Design review of a minibinder against the Mini-circle protein

Target, the Mini-circle protein from the Terrabacteria group (possibly a single domain of it): MTTERPAPPLTGGEREMLRTFLDFHRATLAMKCDGLSDEDLRRASSPPSTLSLLGLVRHMAEVERTWFRRVINAEDIPLRWSSEGDFQAAYDASSSTRAEAFEAWQAEVEQSRKIEETAESLDVTGYQPRWGEDVSLRLVMLHMIHEYARHNGHADFLREAIDGVTGA

Starting binder, 67 residues: SSESDEEDEEAAQELEEAQAEAKSVNEAYQLLQAALAEADKIPDPEQRERRKKKLFRVFRLYEMNHS

Structure prediction before any mutation:
């Protein structure tokens, strides 16, 4: 969990704006989980959906690992919970805890930041085997923001259904 | 090449229709893998790669719409 959500800049360079907006969303997901027990974090609080807040954290850890480490950085490493036969395994938080999920997610975010910070430009590419295409770091940054924005919308309703907290 | 272009279009459409019935991204990915395995049987490497690029494009659009 971060101690403060960064305010994205209103002007400035593309790279800084993408990085800050991505960090804004990372902080937002952490804030949606604040103050909840492991039981609440595992709860599928918006039926018929099976999504839970903790499942979303685990999923985002896998998305971070996929796009930065496996695609841009070309690391030959397995996913943490998922596989090519089961991309949705990360969402299953039934035997997970805040400690496990946040440790994994924060470790992947740290690696993602390192990879982005050391890249020569937003135009560097990596190969995405699921798409059969090279993709740029620029595309990856946009994709990550898209992923987080969508899932933070899910997190808003999941949280509200648990204890009535809205916003933030 | 005109006839192989039509075959490529038919294969891509068939995959797209099958993926529209999929219940999950996992299932859609498995359909892609099966289609790629069939494409691997094409003897001409240029035709094989053209077919595969079209199949990957279909799945990429599916994943963008369902992830």
């Amino acid at each position: 969990m971060t101690t403060e959500r960064p305010a994205p800049p209103l002007t400035g360079g593309e790279r800084e704006m993408l990085r800050t907006f991505l960090d804004f969303h990372r902080a937002t997901l952490a804030m949606k989980c604040d103050g909840l027990s492991d039981e609440d974090l595992r709860r599928a609080s918006s039926p018929p959906s099976t999504l839970s807040l903790l499942g979303l954290v685990r999923h985002m850890a896998e998305v971070e690992r996929t796009w930065f480490r496996r695609v841009i950085n070309a690391e030959d490493i397995p996913l943490r919970w998922s596989s090519e036969g089961d991309f949705q395994a990360a969402y299953d938080a039934s035997s997970s805890t805040r400690a496990e999920a946040f440790e994994a997610w924060q470790a992947e975010v740290e690696q993602s930041r390192k990879i982005e910070e050391t890249a020569e430009s937003l135009d560097v590419t990596g190969y995405q085997p699921r798409w059969g295409e090279d993709v740029s770091l620029r595309l990856v940054m946009l994709h990550m923001i898209h992923e987080y924005a969508r899932h933070n919308g899910h997190a808003d309703f999941l949280r509200e259904a648990i204890d009535g907290v809205t916003g933030a | 090449s005109s006839e192989s272009d039509e075959e490529d279009e038919e294969a891509a459409q068939e995959l797209e229709e099958a993926q529209a019935e999929a219940k999950s991204v996992n299932e859609a990915y498995q359909l892609l893998q099966a289609a790629l395995a069939e494409a691997d049987k094409i003897p001409d490497p240029e035709q094989r790669e053209r077919r595969k690029k079209k199949l990957f494009r279909v799945f990429r659009l599916y994943e963008m719409n369902h992830s």

The site includes a target loop, Glu84 to Asp86, with helical Phe87 and Gln88 after it; helical Arg130 and Trp131, followed by Gly132 and Glu133 in a strand; and a helix running through His146, Glu147, Arg150 and His151. The binder starts with Asn26 and Tyr29 of its second helix facing the loop, and Phe56, Phe59, Arg60, Glu63 and Met64 of its third helix gathered around target Arg130 and Trp131. Every structure and binding outcome here is computed, and none has been measured. Each mutant is made from, and compared with, the best design so far, called the working design.

Mutant 1. R60L replaces binder Arg60, which packs against target Trp131 from the third helix. The mutant is predicted to bind worse, and Arg60 stays. Leucine still touches Trp131, so the contacts do not explain the loss. Arginine's long chain and flat, charged tip may suit the indole ring better.

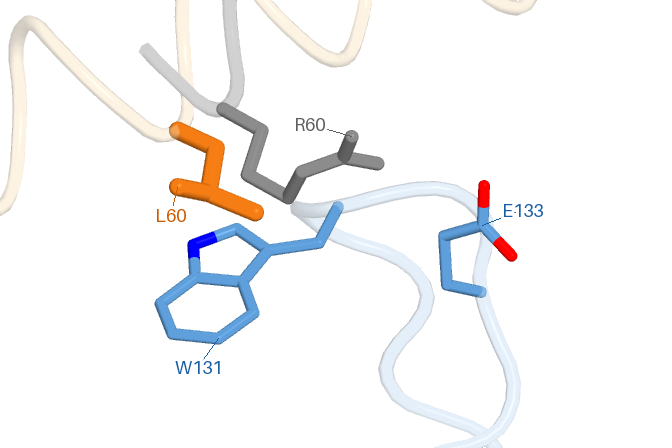
R60L near target Trp131 and Glu133, with the old side chain gray, the new one orange and target residues blue. Each close-up shows one of several predicted models, with close polar atoms joined by dashes; only those that persist from model to model count as bonds in the text.

Mutant 2. R60K puts another positive side chain in place of the arginine lying on target Trp131. It ranks lower and is dropped. Lysine keeps that contact and adds a salt bridge to target Glu133, so charge alone does not appear to account for arginine's advantage.

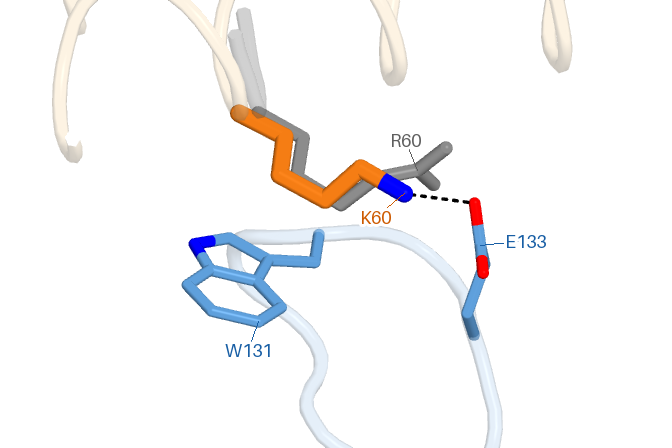
R60K with target Trp131 and Glu133.

Mutant 3. Q19V changes a first-helix residue with no steady target contact, while S24N changes a binder loop residue that grazes target Gln88. The pair is predicted to bind better and enters the working design. Asn24 now packs against Gln88, as does binder Val25, while Val19 stays clear of the target. The larger amide's reach is a plausible cause, though neither change is tested alone.

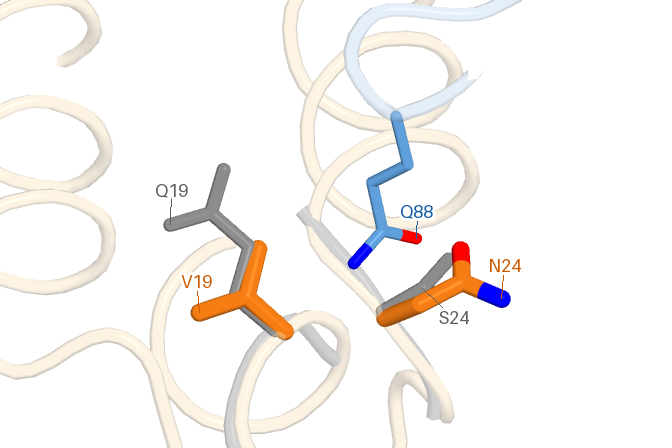
S24N and Q19V, with target Gln88.

Mutant 4. K53P removes a third-helix lysine that forms a salt bridge with target Glu133. The mutant ranks about level, and the working design keeps Lys53. Proline makes no steady target contact, while binder Phe59 gains one with Trp131. The bridge seems dispensable, unless that new packing offsets its loss.

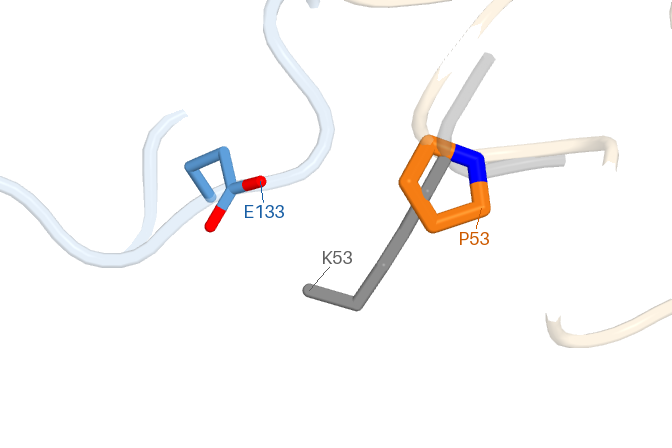
K53P with target Glu133.

Mutant 5. F59M and E63H both fall in the third helix, where Phe59 packs against target Arg130 and Glu63 makes a salt bridge to Arg130 and a hydrogen bond to Trp131. The mutant is inferior by the score and is set aside. His63 preserves the hydrogen bond but not the bridge, and Met59 only brushes Arg130. The target's arginine loses both an aromatic neighbor and a countercharge, and either could matter.

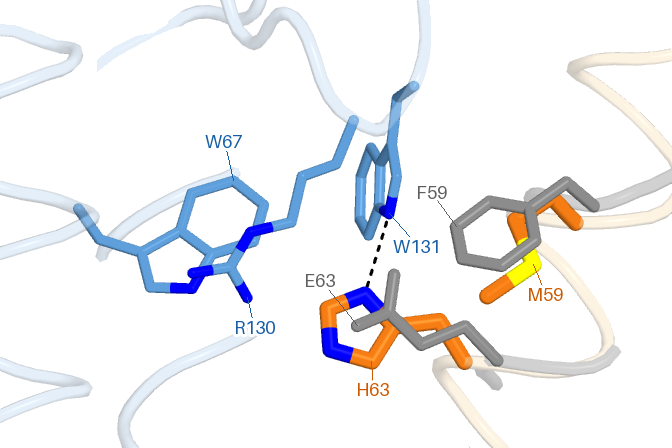
E63H and F59M with target Trp67, Arg130 and Trp131.

Mutant 6. M64E swaps the binder methionine that packs against target Trp131, late in the third helix, for an acid. This is predicted to destabilize the complex severely, so Met64 remains. The mutant cannot be placed reliably on the target, leaving its contacts unknown. A likely reason is the cost of stripping water from a carboxylate where a flexible, nonpolar side chain had covered the ring.

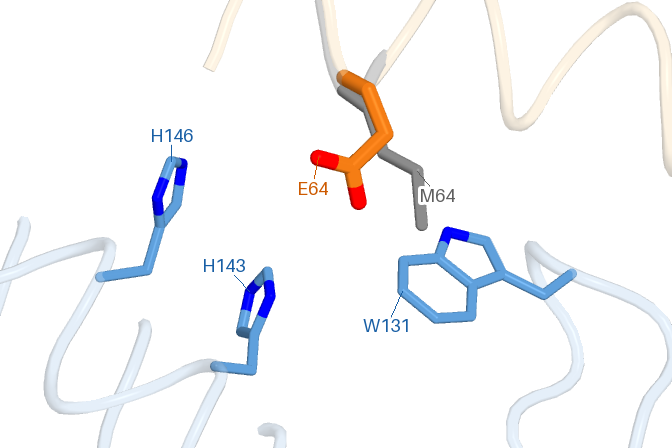
M64E overlaid on the working design's pose, with target Trp131, His143 and His146.

Mutant 7. Y29V and L32T alter the second helix, where Tyr29 lies against target Glu84, Phe87 and Arg130, and Leu32 lightly touches Arg130. The mutant ranks far lower and is discarded. Val29 reaches only Phe87, and Thr32 has no steady contact. Valine is probably too short to span the gap between the target's loop and Arg130, though two beta-branched residues may also weaken the binder's helix.

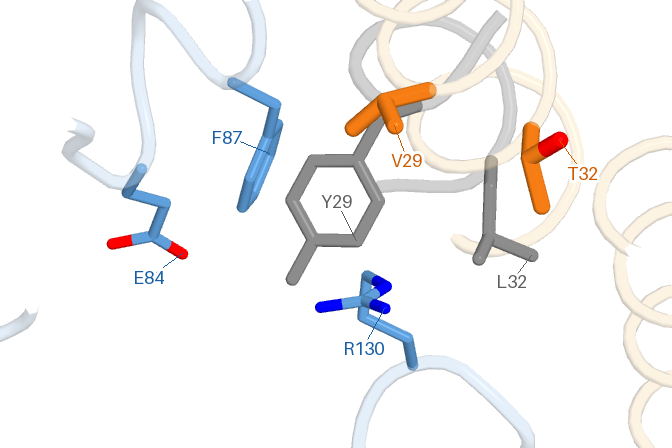
Y29V and L32T with target Glu84, Phe87 and Arg130.

Mutant 8. Y29F removes the hydroxyl from the binder ring that contacts target Glu84, Phe87 and Arg130, and F59Q replaces the ring on Arg130 with an amide. Predicted binding is worse, and neither change is kept. Phe29 retains the tyrosine's packing partners, whereas Gln59 hardly meets Arg130. That points toward position 59, without excluding a role for the hydroxyl.

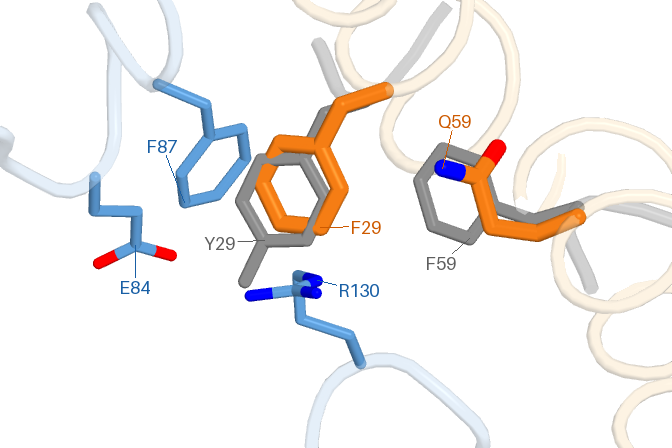
Y29F and F59Q with target Glu84, Phe87 and Arg130.

Mutant 9. Y29R replaces the same tyrosine between target Glu84, Phe87 and Arg130, and H66Q changes a third-helix residue in faint contact with target Arg150. By the score the mutant is inferior, and the working design stands. Arg29 forms a salt bridge with Glu84 and packs on Phe87 but loses Arg130, perhaps through charge repulsion. Gln66 is as peripheral as the histidine, which makes position 29 the likelier cause.

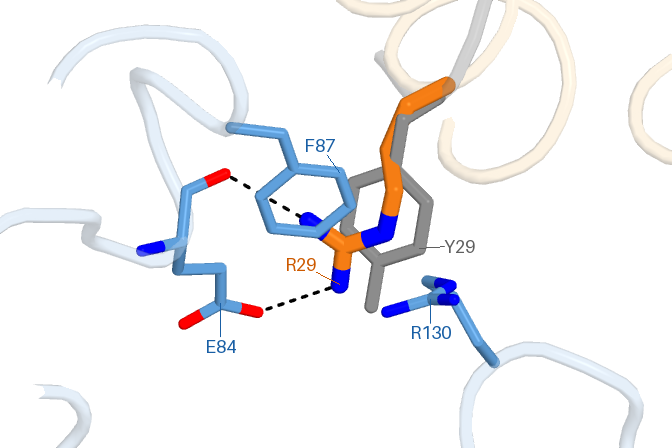
Y29R with target Glu84, Phe87 and Arg130.

Mutant 10. F56Y adds a hydroxyl to the binder ring resting on target Arg130, Trp131 and Gly132, and R60D reverses the charge of the residue on Trp131. The mutant is predicted to bind far worse and is abandoned. No dependable bound arrangement emerges. Aspartate is short and might be repelled by target Glu133, and the hydroxyl might crowd the target's backbone, but the two effects cannot be separated.

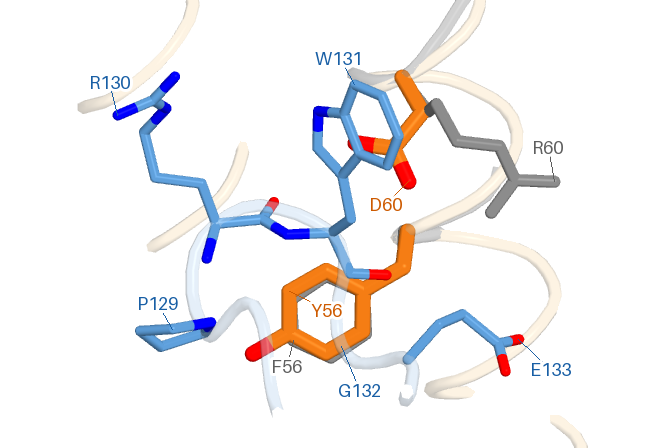
F56Y and R60D overlaid on the working design's pose, with target Pro129 through Glu133.

Mutant 11. D8T changes a first-helix residue without steady target contact. N26D changes the second-helix asparagine that packs on and hydrogen-bonds to target Asp86 and also bonds to the backbone of Phe87. The mutant ranks higher and becomes the working design. Thr8 remains off the interface, while Asp26 packs along Gly85 to Gln88 and hydrogen-bonds to the backbone of both Phe87 and Gln88. Binder Val25 shifts from Gln88 to Phe87, Phe59 gains packing on Trp131, and Glu63 on Arg130. A carboxylate suits the exposed backbone NH groups at the start of a helix, which may outweigh the like charge of nearby Asp86, though D8T could also contribute.

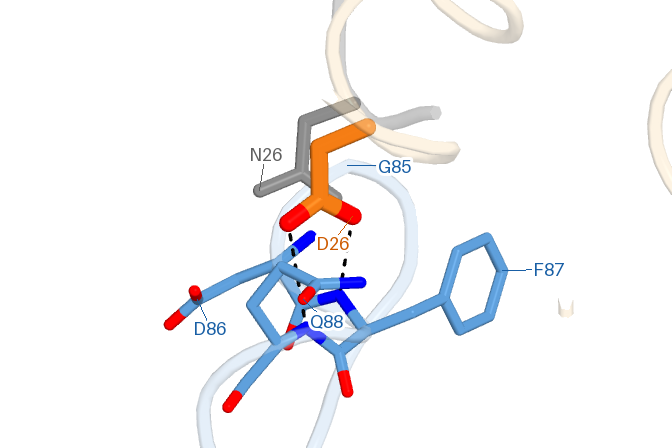
N26D with target Gly85, Asp86, Phe87 and Gln88.

Mutant 12. N65A trims a residue near the end of the third helix that only skims target Arg150. The change is predicted to stabilize the complex and is carried forward. Ala65 makes equally little contact, but the backbone of binder His66 gains a hydrogen bond to Arg150. Alanine favors helices more than asparagine does, so it may steady the last turn and position that backbone.

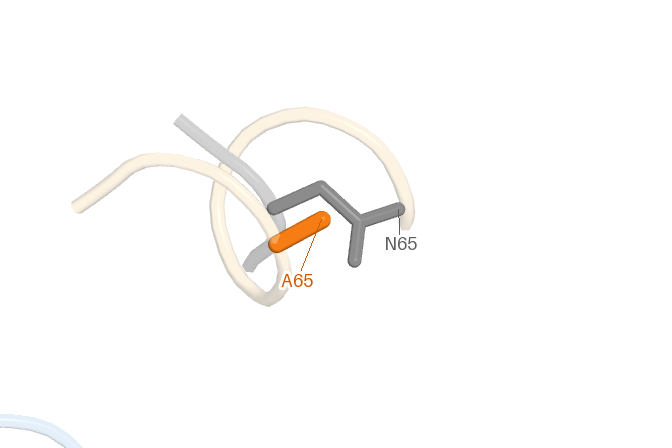
N65A, with no target residue close enough to be drawn.

Mutant 13. F59L replaces the binder phenylalanine that now packs against both target Arg130 and Trp131. The mutant ranks lower, so Phe59 is retained. Leucine holds Arg130 but loses Trp131, and a new hydrogen bond from the backbone of binder Ala65 to Arg150 does not compensate. This single change suggests that the ring's breadth matters beyond its hydrophobicity.

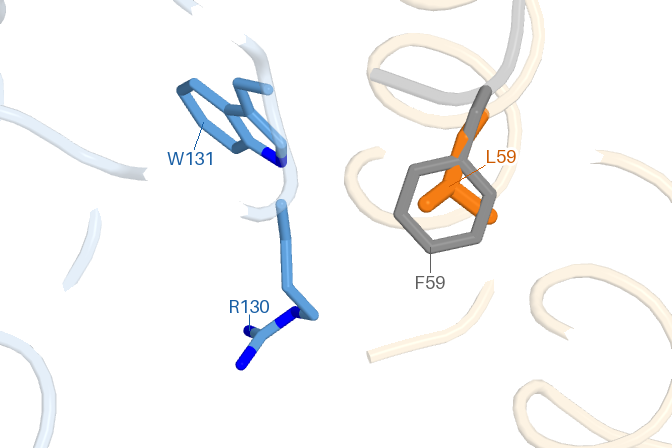
F59L with target Arg130 and Trp131.

Mutant 14. R60Y substitutes an aromatic ring for the binder arginine on target Trp131. It is predicted to bind worse and is not adopted. Tyr60 still packs on Trp131. Elsewhere, the backbone of binder Ser67 gains a hydrogen bond to target His151, and Asp26 loses one to the backbone of Asp86. The local contacts again offer little explanation. Since leucine, lysine and tyrosine all fall short, arginine's combination of charge and flatness may be what suits this spot.

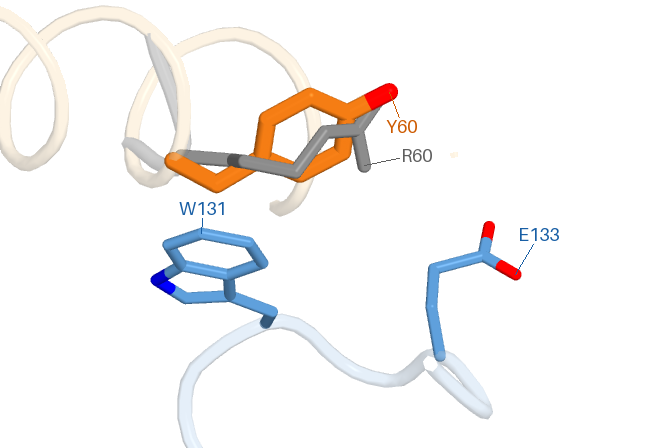
R60Y with target Trp131 and Glu133.

Mutant 15. Y29K replaces binder Tyr29, which in the working design hydrogen-bonds to target Glu84 and packs against Glu84, Gly85, Phe87 and Arg130. L32A shortens the leucine at the edge of Arg130. The mutant is far inferior by the score and goes no further. Its position on the target is too uncertain to assign contacts. Lysine probably cannot supply the ring's broad surface, and losing Leu32 may compound the problem.

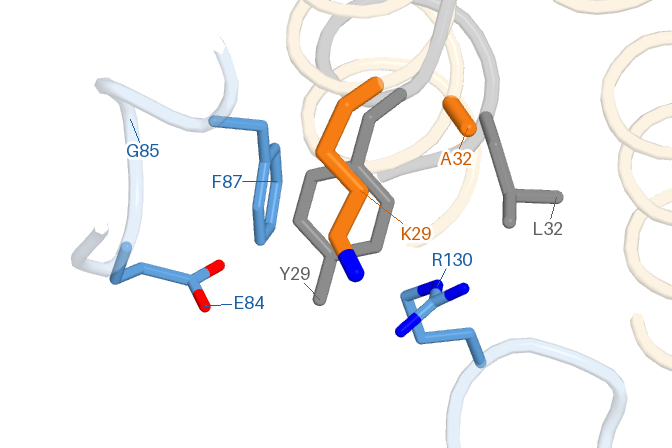
Y29K and L32A with target Glu84, Gly85, Phe87 and Arg130.

Mutant 16. Y29H puts a smaller ring in place of the tyrosine linking the target's loop to Arg130, and R60L again replaces the arginine on Trp131. The pair ranks far lower, and both original residues stay. His29 touches only Arg130, Leu60 remains on Trp131, and binder Glu63 loses its packing on Arg130. R60L alone cost less in an earlier design, which suggests that histidine's lost hold on Glu84, Gly85 and Phe87 adds to the damage.

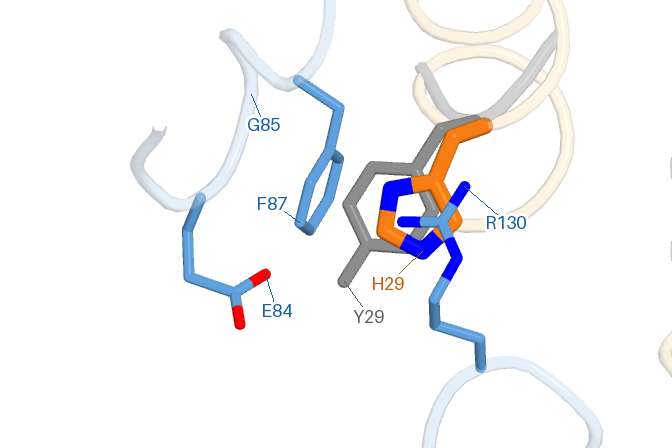
Y29H with target Glu84, Gly85, Phe87 and Arg130.

Mutant 17. F59I places a beta-branched side chain where binder Phe59 contacts target Arg130 and Trp131. Predicted binding is far worse, and the change is rejected. Ile59 scarcely reaches Arg130, and packing is also lost between binder Asp26 and Gln88, Tyr29 and Gly85, and Glu63 and Arg130. Branching close to the backbone may fit even less well than leucine does, disturbing how both helices sit.

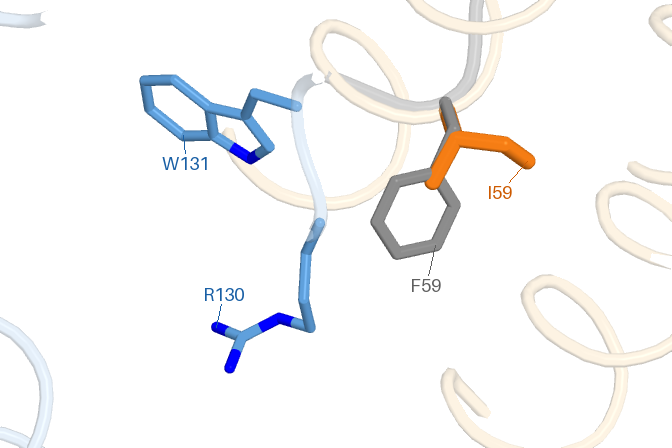
F59I with target Arg130 and Trp131.

The best design overall is mutant 12, which carries D8T, Q19V, S24N, N26D and N65A. It ranks far higher than the start, and its interface is predicted with confidence.

Final binder: SSESDEETEEAAQELEEAVAEAKNVDEAYQLLQAALAEADKIPDPEQRERRKKKLFRVFRLYEMAHS

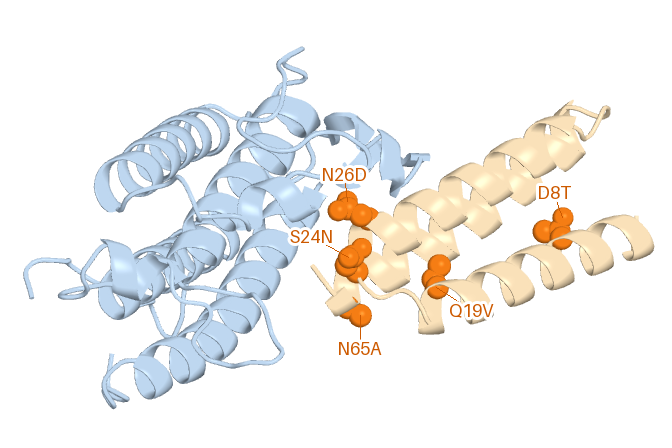
The whole final complex, with the target pale blue, the binder pale orange and the side chains that differ from the start as orange spheres.

The predictions favor a binder that surrounds target Arg130 and Trp131 with aromatic rings at 56 and 59, arginine at 60, an acid at 63 and nonpolar methionine at 64. The preferences at 59, 60 and 64 rest on single changes, while those at 56 and 63 come from pairs and are less certain. On the loop side they favor a large aromatic at 29, with tyrosine linking target Glu84 and Phe87 to Arg130, along with aspartate at 26 facing the backbone of Phe87 and Gln88 and asparagine at 24 against Gln88. These positions too were changed only in pairs. Helix-friendly alanine is preferred at 65, where the binder's neighboring backbone meets target Arg150.

The predictions argue against an acid at 64, nonaromatic residues at 59 (especially isoleucine), replacing Arg60, and small or positive side chains at 29. They also give no reason to trade packing for salt bridges to target Glu84 or Glu133, since neither mutant that gains such a bridge ranks higher.